A single phenylalanine ring stands out on the surface this nanobody is built to cover. It is the only aromatic side chain in a patch otherwise made of leucines, an isoleucine, a proline, a glutamine and many charged residues. The patch belongs to the target, a bacterial polymerase nucleotidyl transferase domain-containing protein. Every structure and every binding outcome described here is computed, and none has been measured.

The target's sequence is: MNKKVEIKQIAELIKEKLLINSIFLFGSYAYGNPDSDSDIDLCVVTNDEKRKLDIIREIRKLVMPFIKEPLDLLVYKVDEFNSRAAIKSTLEYKIKNEGILL

The starting binder's sequence is: QVQLQESGGGLVQPGGSLRLSCAASGDIFEKFTWGWYRQAPGHQRELVAVKLISGISIYTESVKGRFTISRDNARKMVYLQMNSLKPEDTAVYYCNADRLLPGPYQAYPYDYWGQGTQVTVSS

Numbers simply count along each chain as shown, so the nanobody's do not follow an antibody numbering scheme. The ring is the target's Phe66. Near it lie Gln9, Glu12, Leu13 and Glu16 on a helix, followed by Lys17, Leu18 and Leu19. In the starting model, the binder's CDR2 covers most of this helix: Leu52 packs against Glu12, Leu13 and Glu16, while Ile58 rests on Gln9 and Phe66. In CDR1, Thr33 hydrogen-bonds to Glu16. In CDR3, Asp98 forms a salt bridge with Lys17 and Leu100 meets Leu18. Each round below changes one or two binder residues in the best design so far, called the parent. A mutant replaces the parent only if it is predicted to bind better.

Round 1 combines I28G in CDR1 with I58L in CDR2. With this pair, the binder may well bind the target more avidly than the starting design, by prediction, and it becomes the parent. Position 28 has no steady target contact before or after. Leu58 keeps Gln9 and Phe66 and adds Leu13, while neighboring Val50 now also reaches Phe66. The likely reason is that leucine's shape suits this greasy pocket, though the two mutations are not tested apart.

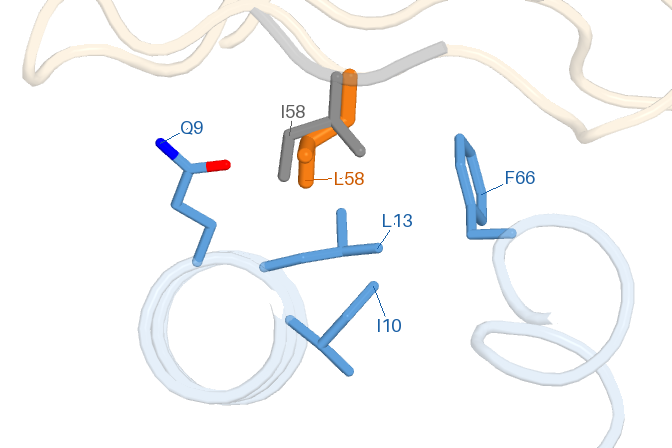
I58L in close-up, with the old side chain gray, the new one orange and the target's Gln9, Ile10, Leu13 and Phe66 blue. In every panel, a dashed line is a polar contact in that particular model; the discussion ignores those that don't recur across predictions.

Round 2 makes Y59S, at the end of CDR2. The Y59S variant shows better predicted binding, and it becomes the new parent. Neither the tyrosine nor the serine does more than graze the target's Phe66, so the direct contact explains little. What shifts is nearby: Ser54 shows a backbone hydrogen bond to Glu16, and Glu61 packs on Phe66. Perhaps the smaller side chain lets its neighbors settle closer.

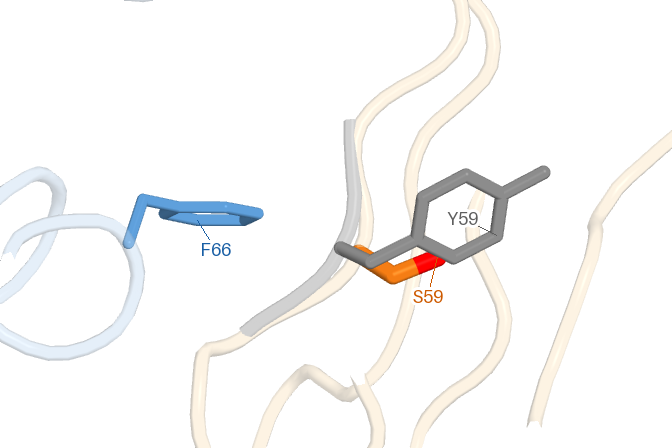
Y59S beside the target's Phe66.

Round 3 makes L52A, in the middle of CDR2. In the presence of L52A, predicted binding to the target appears diminished, so the parent stays. Leu52 packs on the target's Glu12, Leu13 and Glu16; Ala52 only brushes Glu16. Leu58 picks up a contact with Ile10, which does not seem to compensate. Alanine is probably too small to fill the space that leucine occupies.

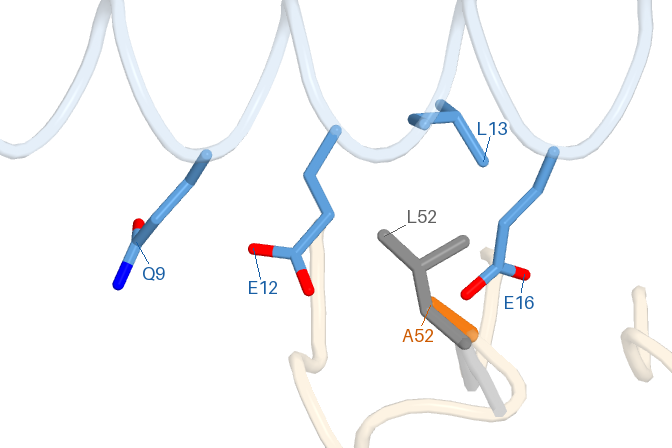
L52A against the target's Gln9, Glu12, Leu13 and Glu16.

Round 4 makes I53P, one position along in CDR2. The effect of I53P on predicted binding, judged against the parent, is roughly neutral, and the parent is kept. Ile53 packs on the target's Glu16 and bonds to it through its backbone. Pro53 still packs there but loses that bond, as expected of a residue with no backbone N–H. The bonds from Thr33 and Ser54 to Glu16 vanish too. Why so many losses cost so little is not clear from the contacts.

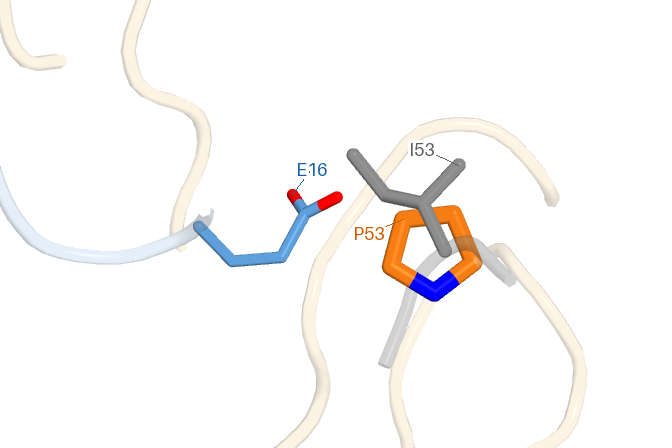
I53P next to the target's Glu16.

Round 5 returns to position 52 with L52Y. The L52Y variant is expected to engage the target far less strongly than the parent does, so the parent stays. Leucine's contacts with Glu12, Leu13 and Glu16 have no dependable replacement, because the model cannot place the mutant securely against the target. Tyrosine is larger than leucine and carries a polar hydroxyl, and it probably does not fit where leucine sits.

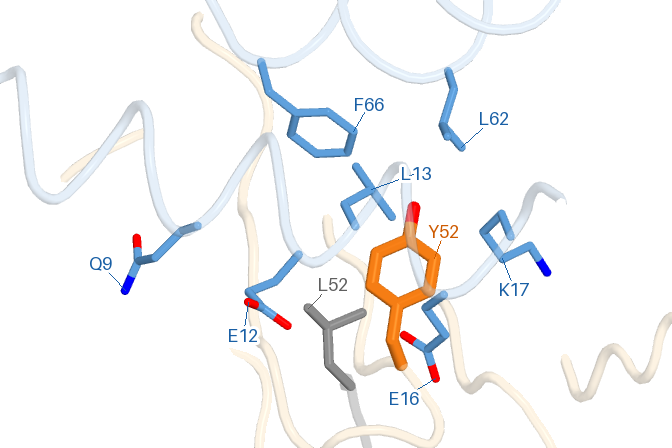
L52Y among the target's Gln9, Glu12, Leu13, Glu16, Lys17, Leu62 and Phe66.

Round 6 pairs L58Y in CDR2 with L100F in CDR3. With both, the binder may well bind the target much less avidly, the prediction says, and the parent carries on. In the parent, Leu58 covers Gln9, Leu13 and Phe66, while Leu100 packs on Leu18. The mutant's placement is too uncertain to read new contacts from. Two aromatic rings replace two leucines, and bulk is a plausible problem, but the pair does not show which one matters more.

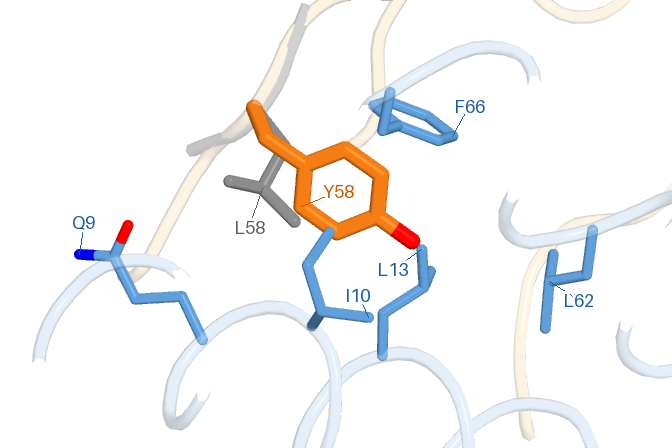
L58Y laid onto the earlier design's pose, near the target's Gln9, Ile10, Leu13, Leu62 and Phe66.

Round 7 pairs T33K in CDR1 with S59Y, which restores the original tyrosine. The double mutant shows much poorer predicted binding, and the parent is unchanged. Thr33's hydrogen bond to Glu16 is lost from view, since no trustworthy arrangement emerges. Restoring Tyr59 merely undoes round 2, whose gain was more modest than this fall, so T33K probably does harm of its own. Lysine could attract Glu16, but the target's Lys17, also positive, is close by.

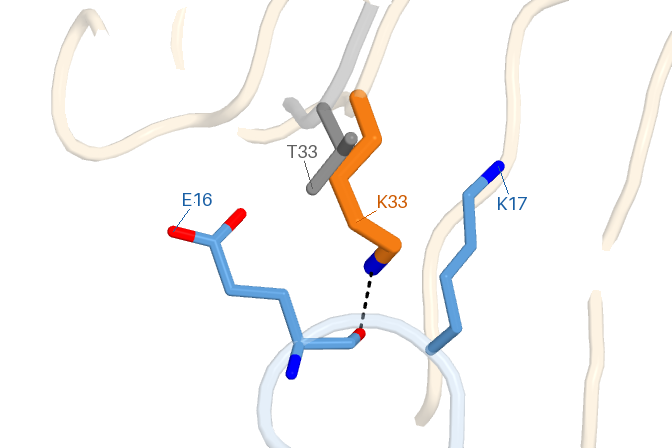
T33K facing the target's Glu16 and Lys17.

Round 8 joins T33H in CDR1 to L52Y in CDR2. In the presence of both, predicted binding appears severely diminished, and the parent remains. Again the model gives no reliable position for either new side chain, so the parent's Thr33 bond to Glu16 and its Leu52 packing have no visible successors. L52Y alone already brings a large predicted loss in round 5, so this round says little about histidine at 33.

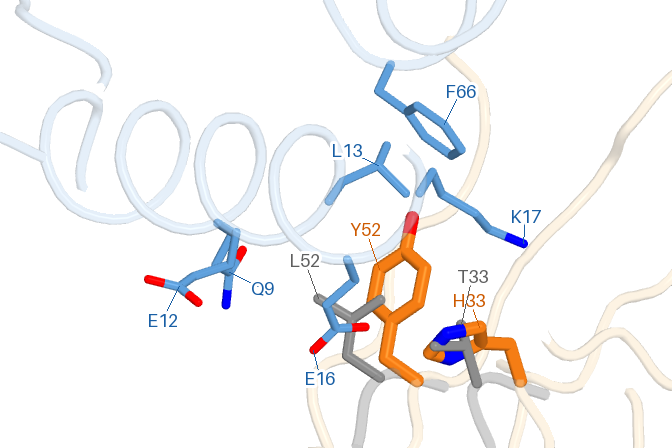
L52Y and T33H near the target's Gln9, Glu12, Leu13, Glu16, Lys17 and Phe66.

Round 9 combines I56T in CDR2 with Y105F in CDR3. Their joint effect on predicted binding, judged against the parent, is about neutral, so the parent is kept. Ile56 packs on Gln9 and Glu12; Thr56 keeps Gln9 and hydrogen-bonds to Glu12, as does Ser54. Meanwhile Tyr105's packing on Glu49 gives way to a glancing touch on Leu19. A polar bond may offset the lost greasy contact, though a cancellation between the two mutations is equally possible.

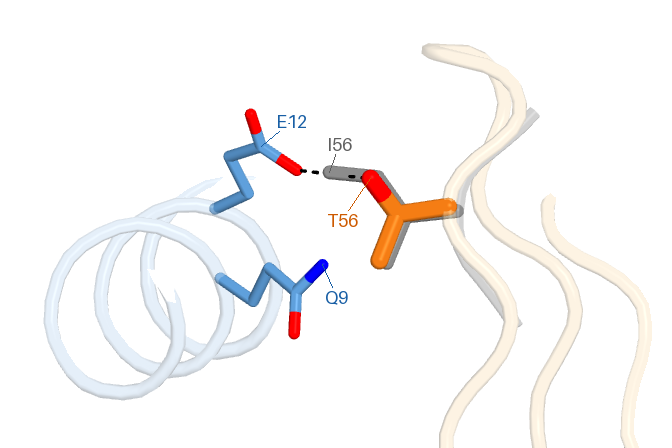
I56T beside the target's Gln9 and Glu12.

Round 10 puts L52Y and I53R side by side in CDR2. This variant is predicted to engage the target far less strongly than the parent does, and the parent stays in place. Leu52 and Ile53 together cover Glu12, Leu13 and Glu16, and the mutant has no settled pose to show what follows. Arginine's positive charge might be expected to favor Glu16, but any such benefit does not rescue a design that also carries Tyr52.

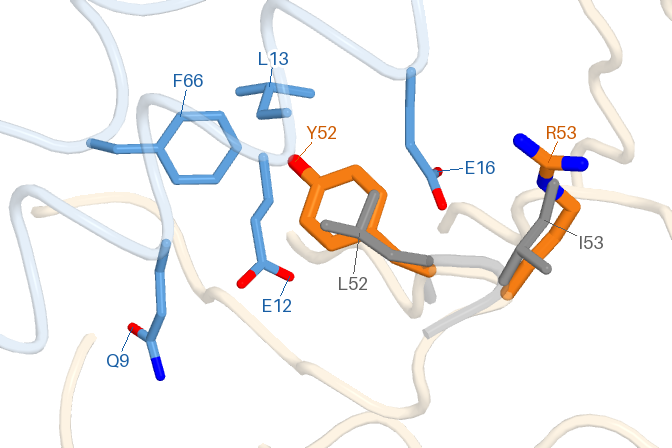
L52Y and I53R around the target's Gln9, Glu12, Leu13, Glu16 and Phe66.

Round 11 combines V50M and S54N, both in CDR2. With them, the binder may well bind the target about as before, by prediction, and the parent is retained. Met50 keeps Val50's packing on Leu13 and Phe66 and reaches Lys17 as well. Asn54 keeps the backbone bond to Glu16 and adds a hydrogen bond to Glu12. Leu58, however, loses Gln9. The longer side chains gain contacts without a predicted benefit, perhaps because the losses balance them.

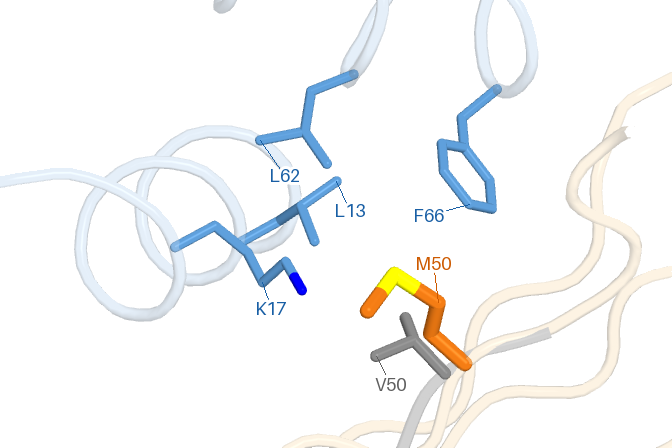
V50M against the target's Leu13, Lys17, Leu62 and Phe66.

Round 12 pairs I53V in CDR2 with L100N in CDR3. The pair shows poorer predicted binding, so the parent is not replaced. Val53 preserves both the packing on Glu16 and the backbone bond to it. Asn100 gives up Leu100's packing on Leu18 for a side-chain hydrogen bond to the backbone of Lys17. Swapping a greasy side chain for a polar one beside Leu18 is the likelier cause, but neither mutation is isolated.

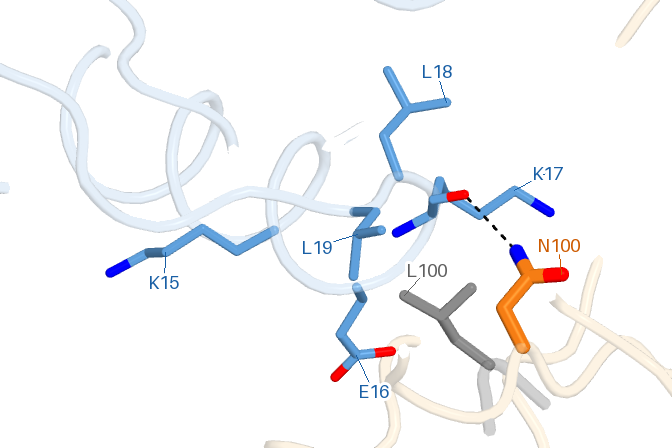
L100N near the target's Lys15, Glu16, Lys17, Leu18 and Leu19.

Round 13 joins I53H to S59F, both in CDR2. In the presence of this pair, predicted binding appears greatly diminished, and the parent holds. His53 keeps the backbone bond to Glu16 but loses Ile53's packing. Phe59, like Ser59, hardly meets Phe66. Nearby, Glu61 loses its backbone bond to Pro65 and its packing on Phe66 and Ile67. A bulky ring at 59 may disturb that edge, though histidine could share the blame.

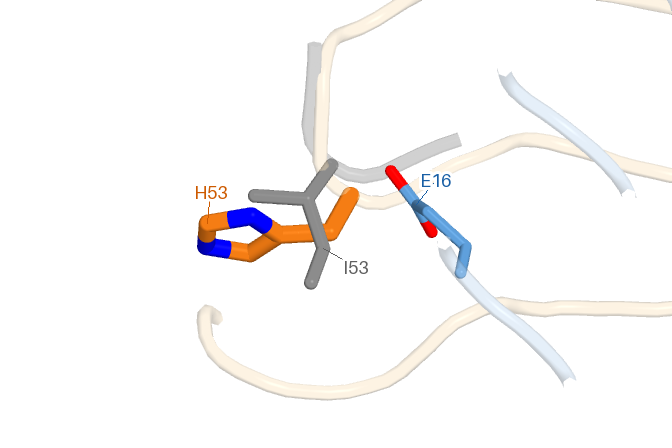
I53H next to the target's Glu16.

Round 14 combines L58I in CDR2 with P104I in CDR3. Their effect on predicted binding, judged against the parent, is close to neutral, and the parent is kept. Ile58 retains Gln9 and Phe66 but drops Leu13. Ile104 only skims Leu19 and Asn47, where Pro104 skims Asn47 alone. Isoleucine matches leucine in size and greasiness, which probably limits the cost, although P104I could be masking some of it.

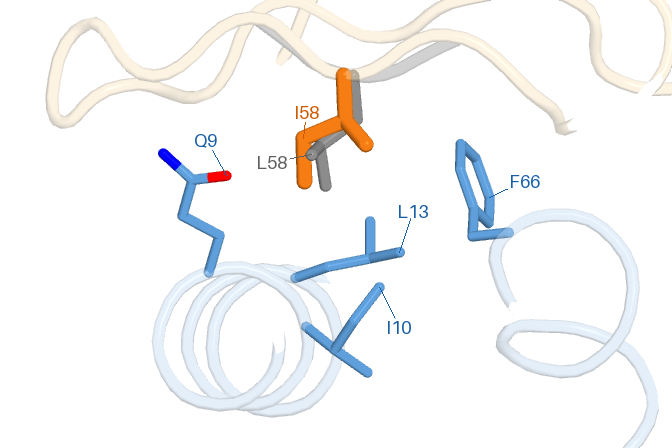
L58I among the target's Gln9, Ile10, Leu13 and Phe66.

Round 15 brings together T33Y in CDR1 and I56R in CDR2. The double mutant is expected to engage the target far less strongly than the parent does, so the parent stays. Many contacts look favorable: Tyr33 packs on Glu16 and Lys17 and its side chain bonds to Glu16's backbone, while Arg56 forms a salt bridge with Glu12. Yet Val50 loses Leu13 and Ile53 loses its packing on Glu16. The larger side chains may push CDR2 off its greasy contacts.

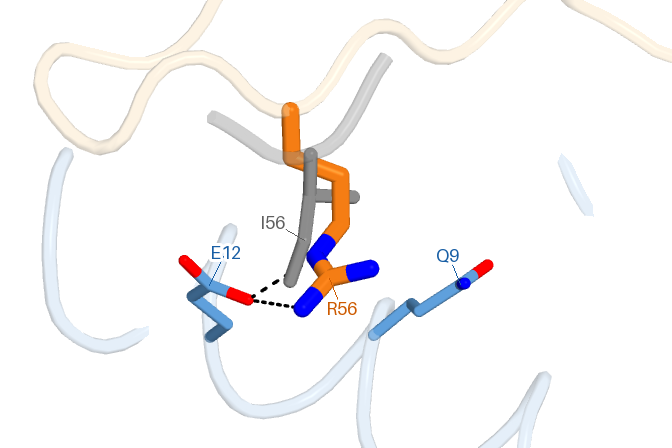
I56R beside the target's Gln9 and Glu12.

Round 16 makes L58V alone. With L58V, the binder may well bind the target far less avidly, according to the prediction, and the parent remains. Val58 keeps only Phe66, losing Gln9 and Leu13, and Val50 lets go of Phe66 too. Valine is just as greasy but smaller than leucine or isoleucine, so it probably leaves part of the pocket unfilled.

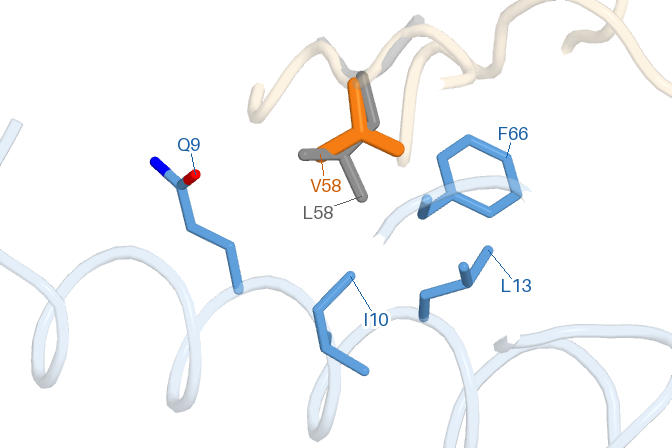
L58V in the pocket lined by the target's Gln9, Ile10, Leu13 and Phe66.

Round 17 pairs T33V in CDR1 with Y105V in CDR3. The pair shows better predicted binding, and it becomes the parent. Val33 trades Thr33's hydrogen bond to Glu16 for packing on Glu16 and Lys17. Val105 only grazes Glu49, where Tyr105 packs on it. Ser54 adds a hydrogen bond to Glu16 and packs on Glu12. A small greasy residue may suit the carbon chains of Glu16 and Lys17, but credit cannot be divided between the two mutations.

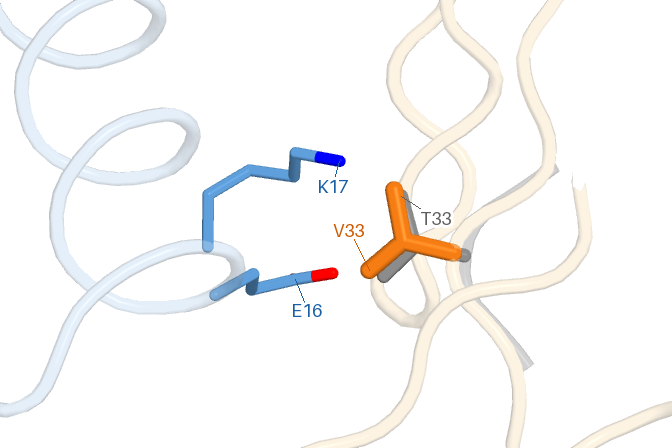
T33V facing the target's Glu16 and Lys17.

Round 18 tests L52R in CDR2 with N96Q in CDR3. In the presence of both, predicted binding appears strongly diminished, and the parent from round 17 stands. Leu52's packing has no dependable substitute in the model, and Asn96 has only a faint touch on Lys17 to lose. Arginine could pair with Glu12 or Glu16, but its charge is probably unwelcome beside Leu13.

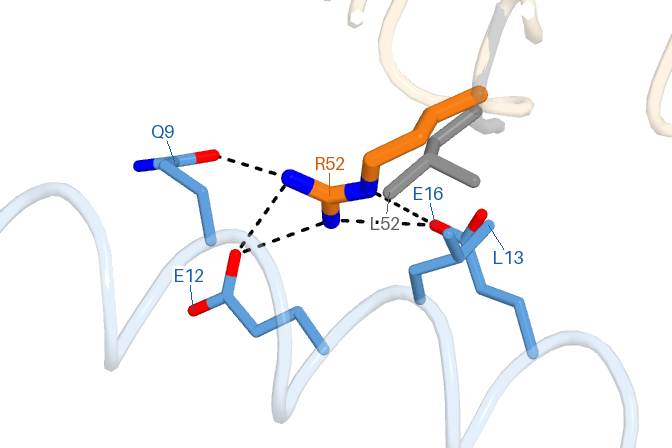
L52R near the target's Gln9, Glu12, Leu13 and Glu16.

The overall best is therefore the round 17 design, which carries I28G, T33V, I58L, Y59S and Y105V and is predicted to bind far better than the starting design. Its sequence is: QVQLQESGGGLVQPGGSLRLSCAASGDGFEKFVWGWYRQAPGHQRELVAVKLISGISLSTESVKGRFTISRDNARKMVYLQMNSLKPEDTAVYYCNADRLLPGPVQAYPYDYWGQGTQVTVSS

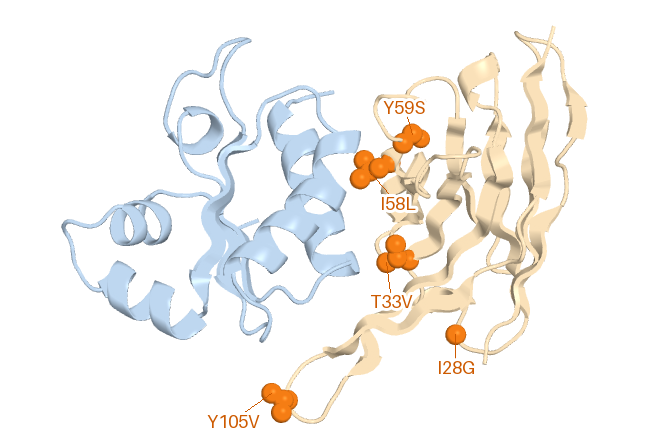
The whole final complex, with the target pale blue, the binder pale orange and the side chains that differ from the start shown as orange spheres.

What this target wants, as far as the predictions go, is a greasy CDR2 that fits closely between Leu13 and Phe66. Position 52 gives the most consistent lesson: they favor leucine, with alanine too small and tyrosine far worse even alone; arginine also fails, though only tested with a partner. Position 58 favors leucine, tolerates isoleucine in a pair, and suffers badly with valine. Val50 supports the same patch, and methionine there is about neutral alongside S54N.

Around Glu16, the predictions favor a small greasy residue at 33, with the caveat that valine was tested only with Y105V. Lysine, histidine and tyrosine at 33 all appear in much weaker designs, each with a partner. At 53, packing on Glu16 looks useful, but proline's neutral result warns against counting hydrogen bonds as a measure of affinity. Position 59 favors small serine over tyrosine, and the design with phenylalanine there also fares badly.

In CDR3, the predictions lean toward a greasy leucine at 100 against Leu18, although both alternatives were tested in pairs. Asp98 offers a negative charge to Lys17, and Leu47, Thr60 and Glu61 line the edge around Phe66; none of these four was varied, so only their modelled contacts speak for them. The main things to avoid are bulky rings or charge in place of CDR2's central leucines, and any trade of that close greasy fit for an attractive-looking salt bridge.